Client: The target is a Tyr recombinase domain-containing protein from Gammaproteobacteria, possibly just one domain of it.

Target sequence: MHLFEVIKESKVAEDLTAIFKTCLATGARINEVVEIKGSQLLKHKLTFTNTIGKRNRTVPISNKLDKELHKPTNDKLFSCGYGVAHKWLTKSLPDLPKGQATHVLRHTFASHFMMNGGNILVLQNILGHQKIEQTMIYAHFSPNYLSDAITFNPVTQYSL

Starting minibinder: QSMKDLKIQYIYEMRLMREFAKLQGVDVQSPEFKKFLRRFYLIARKQLSGKKNKKYRKILDKKLKEYLKMP

Consultant: All structures and binding changes here are computed, and none is confirmed by measurement.

Client: Take E19Q with F36V. Binder Glu19 touches target His2 and Leu3 and hydrogen-bonds to the Leu3 and Phe4 backbone, while binder Phe36 rests on target His112 and Met115. Does this mutant weaken or strengthen association?

Consultant: It is predicted to weaken it greatly, leaving no reliable pose. Losing the charge or the ring could be responsible.

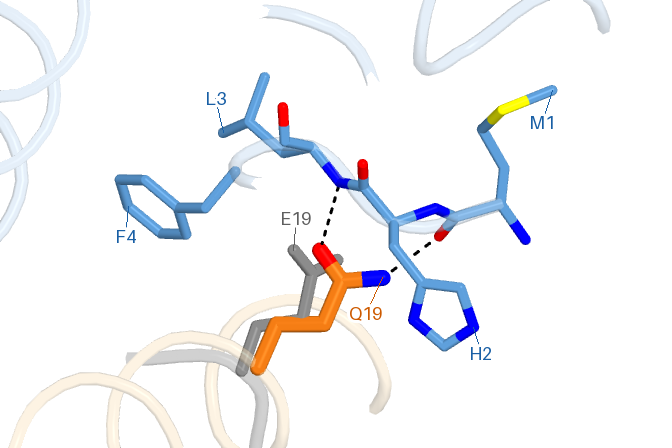
E19Q beside target His2, Leu3 and Phe4, with old side chains gray, new ones orange and target residues blue. Here and below, any dashes link polar atoms that lie close in one sampled model; a bond that most other predictions lack is treated as absent in the text.

Client: How does E13D with E19I rank against the running best? Binder Glu13 hydrogen-bonds to target His107 and Ser111 and touches Thr108.

Consultant: Far below it, in the predictions. The shorter Asp13 bonds to target His107 and Thr108 but misses Ser111. Ile19 touches target Met1 and Phe4, but its side chain cannot hydrogen-bond to their backbone, a plausible cost.

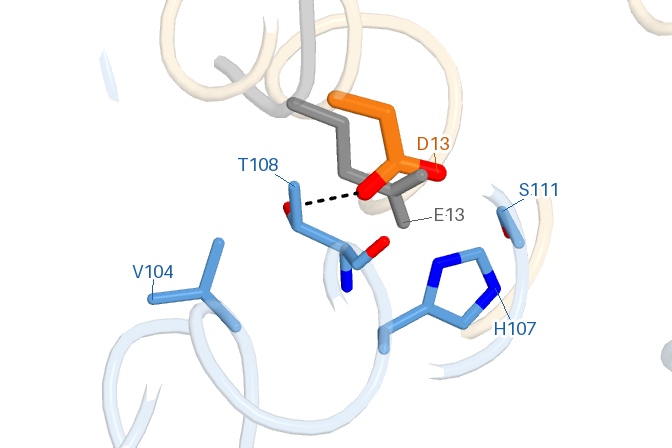
E13D beside target His107, Thr108 and Ser111.

Client: Would E13Q with F40W mature affinity? Binder Phe40 lies against target Met115 and Phe141.

Consultant: No, predicted affinity erodes sharply. Gln13 keeps the bond to target Ser111 but loses the one to His107. Trp40 retains the same partners, though its larger ring may fit less well.

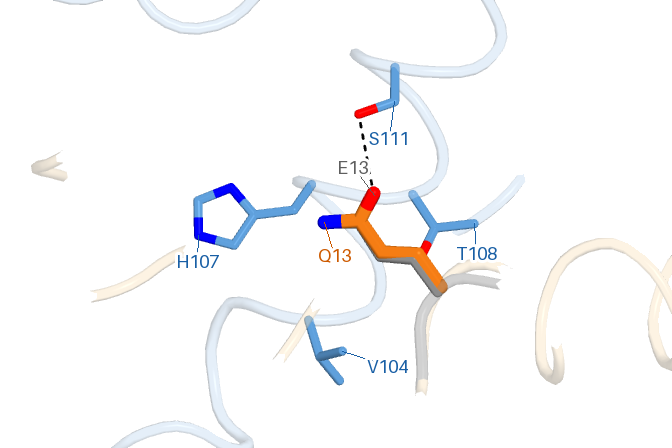
E13Q beside target His107, Thr108 and Ser111.

Client: How does Q1R with F36V alter recognition? Binder Gln1 has no lasting target contact.

Consultant: Modelled recognition worsens greatly. Arg1 only grazes target Ile137, while Val36 loses target His112 and scarcely reaches Met115. Both F36V mutants fare badly, suggesting valine is too small for this patch on helix 2.

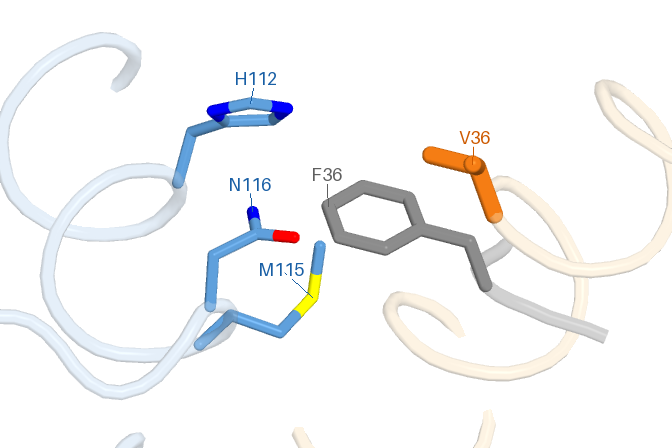
F36V beside target His112, Met115 and Asn116.

Client: In helix 1, binder Leu16 sits against target Leu3, Val104 and Leu105, and binder Phe20 against target Lys21 and Leu24. Does L16Q with F20D weaken or strengthen association?

Consultant: It should weaken it severely, and no dependable pose is predicted. Polar groups probably give up water here with little in return from these largely hydrocarbon surfaces.

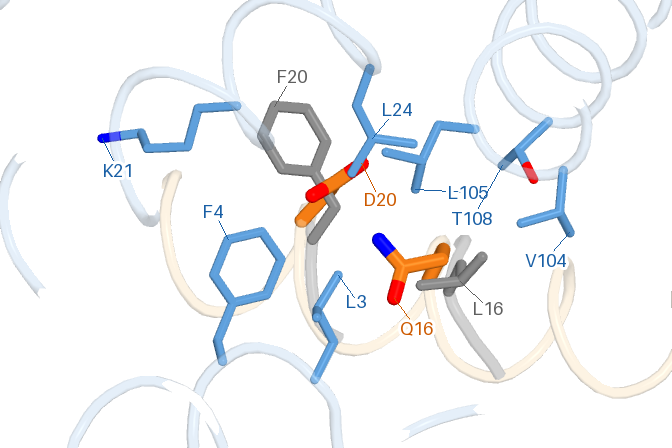
L16Q and F20D laid onto the earlier pose, near target Leu3, Lys21, Leu24, Val104 and Leu105.

Client: Where does L16K with M70F rank? Binder Met70, in a loop, just brushes target His2.

Consultant: Far below the running best, with no convincing pose predicted. I suspect Lys16 most, since it would bring a charge among the target's leucines and valine.

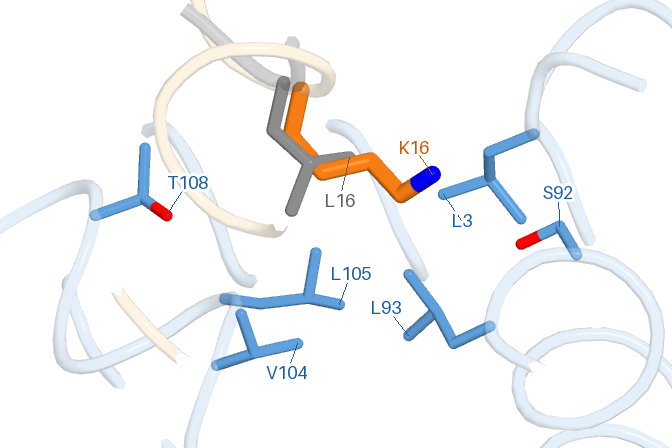
L16K laid onto the earlier pose, near target Leu3, Val104 and Leu105.

Client: Is Q1H with E19T affinity-maturing? Of the old residues, only binder Glu19 holds the target, at its N-terminus.

Consultant: No, computed affinity falls. His1 stays uninvolved, and Thr19 touches target His2 and Phe4 without the backbone hydrogen bonds. Threonine is probably too short to make them.

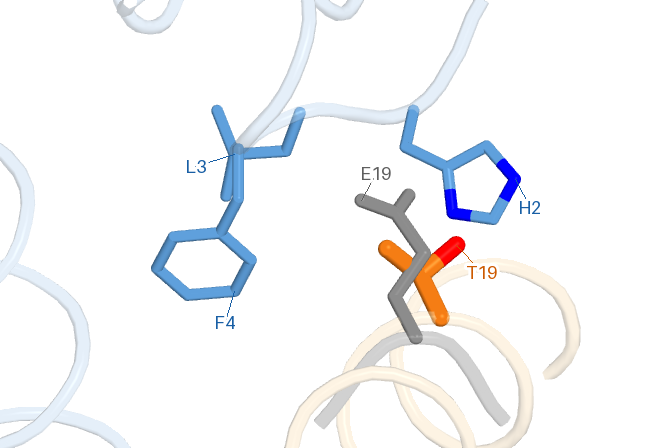
E19T beside target His2, Leu3 and Phe4.

Client: What do F40K and M70V do to recognition, replacing the binder's ring on target Met115 and Phe141 and its light touch on His2?

Consultant: Predicted recognition becomes much worse, and no trustworthy pose emerges. Lysine is likely a poor partner for that nonpolar patch, though Val70 may contribute.

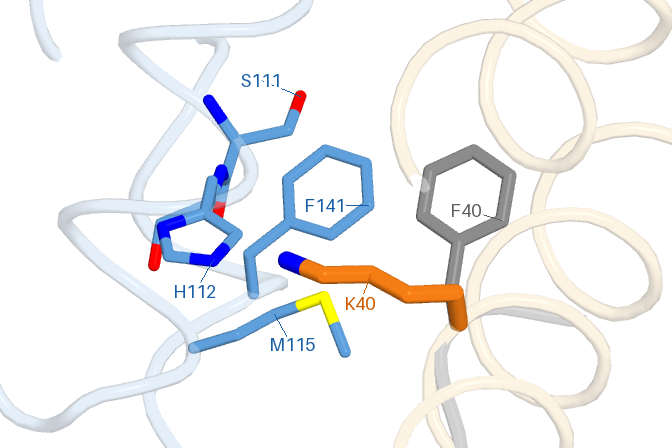
F40K laid onto the earlier pose, near target Met115 and Phe141.

Client: Binder Asp5 touches target Gln100, and binder Arg39 lies on target Met115, hydrogen-bonding to its backbone. Does D5N with R39M weaken or strengthen association?

Consultant: It weakens it, as modelled. Asn5 adds target Pro97, while Met39 stays on Met115 without the hydrogen bond. That lost bond or either lost charge might matter.

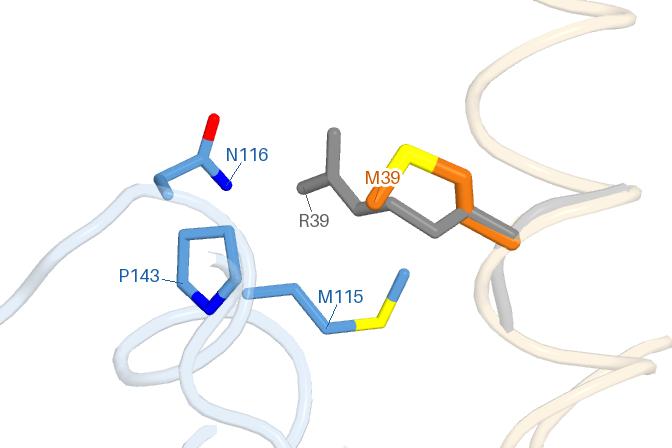
R39M beside target Met115, Asn116 and Pro143.

Client: How does E13D with L16P rank? Binder Glu13 bonds to target His107 and Ser111, and Leu16 covers the target's Leu3 patch.

Consultant: It is predicted far below the running best, without a credible pose. Proline probably disrupts helix 1 while also removing leucine's packing.

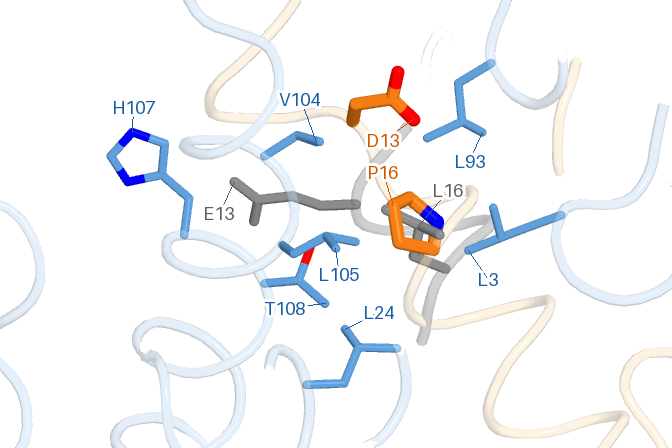
L16P and E13D near target Leu3, Val104, Leu105 and His107.

Client: Would M17L with F20Y mature affinity? Binder Met17 touches target Thr108, Ser111 and His112, and Phe20 meets target Lys21 and Leu24.

Consultant: Yes, predicted affinity rises, and both mutations carry forward in the new running best. Leu17 keeps target Thr108 and His112, while Tyr20 extends to target Ala25. Leucine's lower flexibility or tyrosine's reach may help, but their effects cannot be separated.

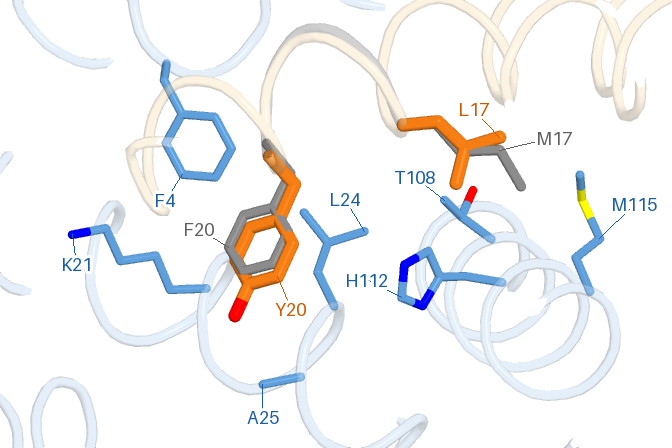
M17L and F20Y near target Lys21, Leu24, Ala25, Thr108 and His112.

Client: How does F40I with L42E alter recognition? Binder Phe40 meets target Met115 and Phe141, and Leu42 has no regular partner.

Consultant: It deteriorates greatly in the model, with no reliable pose. Hydrophobicity alone may be insufficient at position 40, or Glu42 may disturb the binder itself.

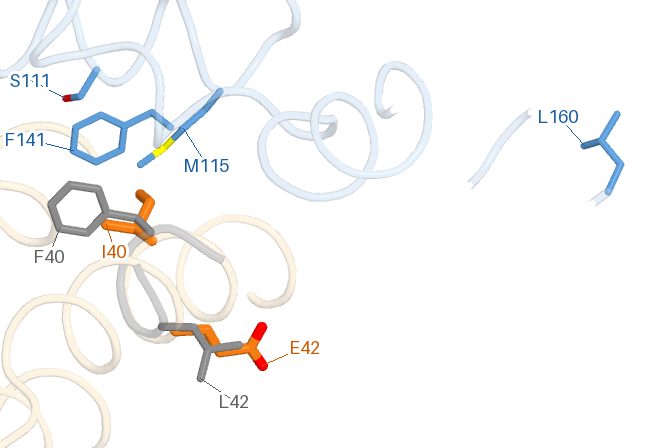
F40I and L42E, with target Met115, Phe141 and Leu160.

Client: Binder Tyr12 lies on target Leu93 and Leu96 and hydrogen-bonds to Asp95, while binder Gln24 skims target Lys64. Does Y12K with Q24H weaken or strengthen association?

Consultant: A large weakening is predicted. Lys12 keeps both leucines but bonds to the target's Pro94 backbone instead, and His24 finds no stable partner. A flexible chain may cover this loop less well than a ring.

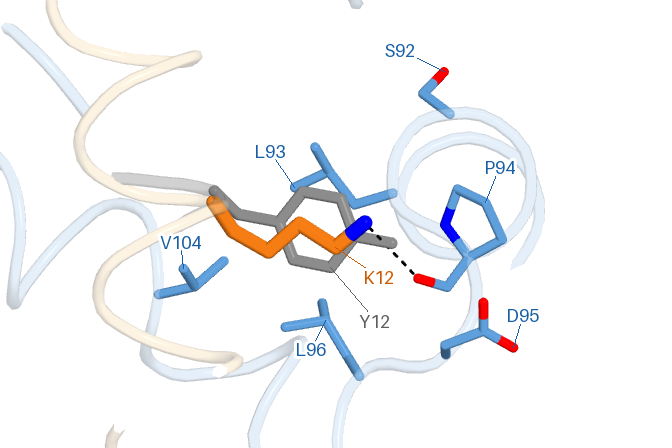
Y12K beside target Leu93, Pro94, Asp95 and Leu96.

Client: Where does L16Q with F36I rank, replacing the binder's contacts with the target's Leu3 patch and with His112 and Met115?

Consultant: Far below the running best, with no dependable pose computed. Both nonpolar contacts change together, so the cost could come from either.

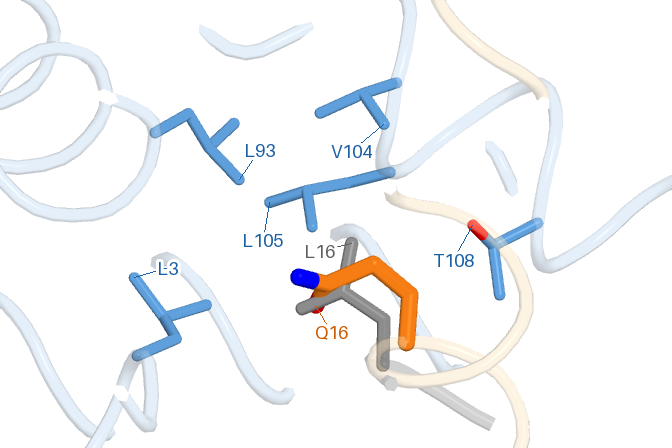
L16Q beside target Leu3, Val104 and Leu105.

Client: Is Y20I with Q47G affinity-maturing? Binder Tyr20 spans target Lys21, Leu24 and Ala25, and binder Gln47 lightly touches target His140.

Consultant: No, expected affinity drops steeply. Ile20 keeps target Leu24 and gains Phe4, but loses Lys21 and Ala25, suggesting a ring fits better. Gly47 loses its contact and may also loosen helix 2.

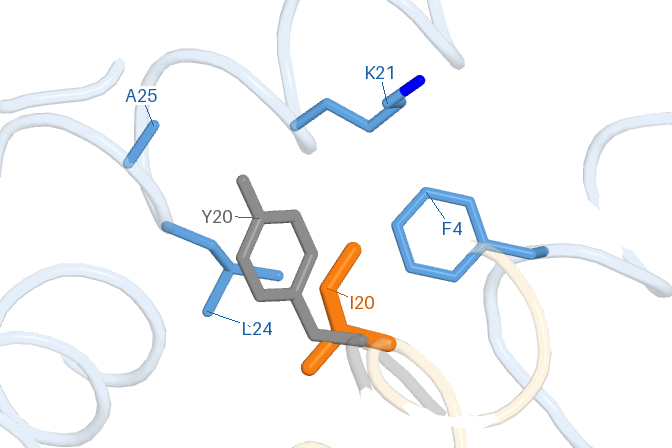
Y20I beside target Phe4, Lys21, Leu24 and Ala25.

Client: How does E13M with R39M alter recognition? Binder Glu13 now bonds to target His107 and touches Thr108. Binder Arg39 bonds to the target's Met115 and Phe141 backbone and touches Pro143.

Consultant: Predicted recognition improves, making this the running best, with both mutations kept. Met13 rests on target His107 and Met39 on Met115, without those hydrogen bonds, and binder Met3 gains target Ile137, Tyr138 and Phe141. Nonpolar packing may repay the lost bonds. R39M fares worse alongside D5N, which hints at Met13 as the helpful change, though the backgrounds differ.

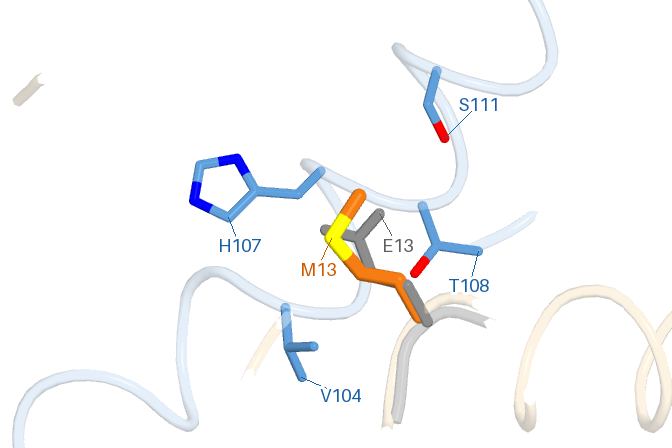
E13M beside target His107, Thr108 and Ser111.

Client: Does Y12H with R15V weaken or strengthen association? Binder Tyr12 holds the target's Leu93 to Leu96 loop, and binder Arg15 touches target His2 and bonds to the Ser92 backbone.

Consultant: Neither, by prediction, so the running best stands. His12 touches target Leu96 and bonds to the Pro94 backbone, while Val15 meets target Met1. A smaller ring seems tolerable here, and Arg15's bond dispensable.

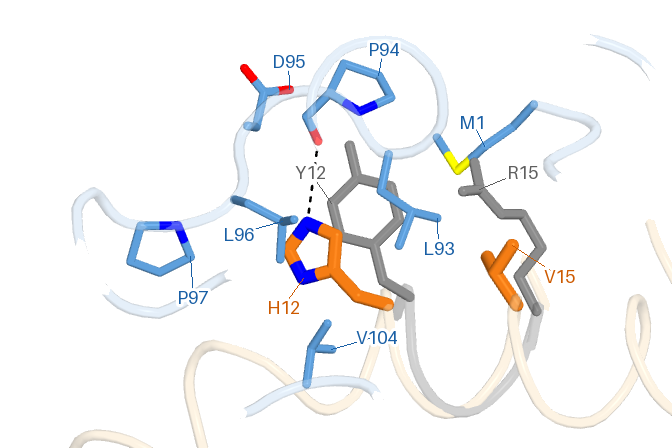
Y12H and R15V near target Met1, Pro94 and Leu96.

Client: How does M13F with F36L rank? Binder Met13 touches target His107, and Phe36 covers target His112 and Met115.

Consultant: Far below the running best, as computed. Phe13 adds target Val104 and Ser111, but Leu36 loses His112 and binder Met3 leaves target Tyr138 and Phe141. The missing ring at 36 or extra bulk at 13 could explain it.

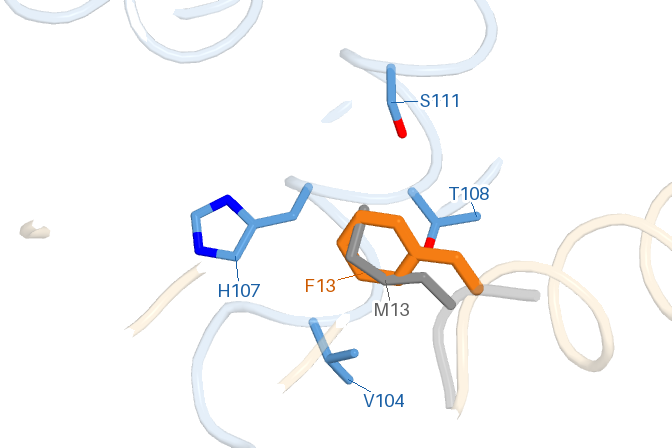
M13F beside target Val104, His107 and Ser111.

Client: Would F36R with Q47H mature affinity? Binder Phe36 has those same partners, and Gln47 now hydrogen-bonds to target His140.

Consultant: No, predicted affinity declines. Arg36 trades its packing for a hydrogen bond to target Asn116, and His47 touches His140 without bonding. The new bond apparently cannot cover these losses.

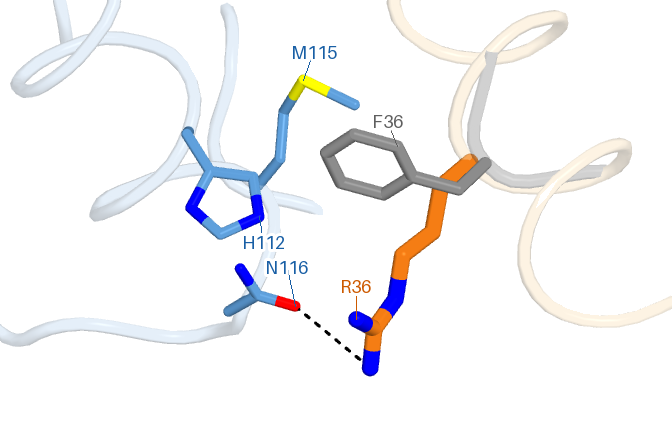
F36R beside target His112, Met115 and Asn116.

Client: Which design is best overall?

Consultant: The one carrying E13M, M17L, F20Y and R39M. It is predicted to bind far better than the start, with a confidently modelled interface.

Final sequence: QSMKDLKIQYIYMMRLLREYAKLQGVDVQSPEFKKFLRMFYLIARKQLSGKKNKKYRKILDKKLKEYLKMP

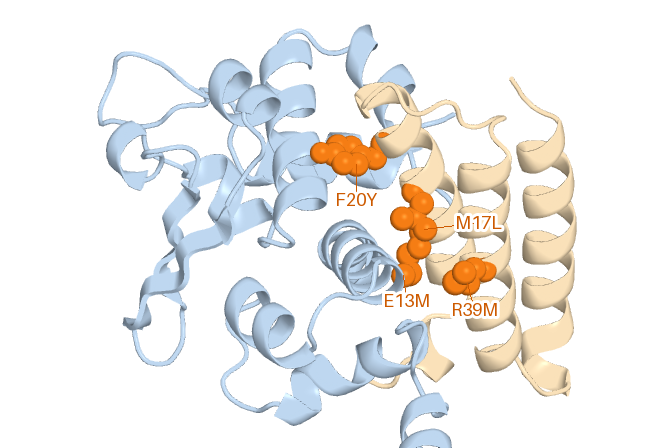
The final complex, target pale blue and binder pale orange, with side chains that differ from the start as orange spheres.

Client: What does this target want from a binder?

Consultant: Every mutation comes paired, so individual preferences are inferences. On binder helix 1, the predictions favor Leu16 against target Leu3, Val104 and Leu105, Glu19 bonding to the target's N-terminal backbone, and a ring at 20 over target Lys21 and Leu24. They also favor a ring at 12 by target Leu96, Met13 on target His107, and Leu17 on target Thr108 and His112.

On helix 2, they favor phenylalanine at both 36 and 40, covering target His112, Met115 and Phe141, with methionine acceptable at 39. They argue against polar residues or proline at 16, aliphatic or charged replacements for the rings at 20, 36 and 40, tryptophan at 40, lysine at 12, and giving up Glu19.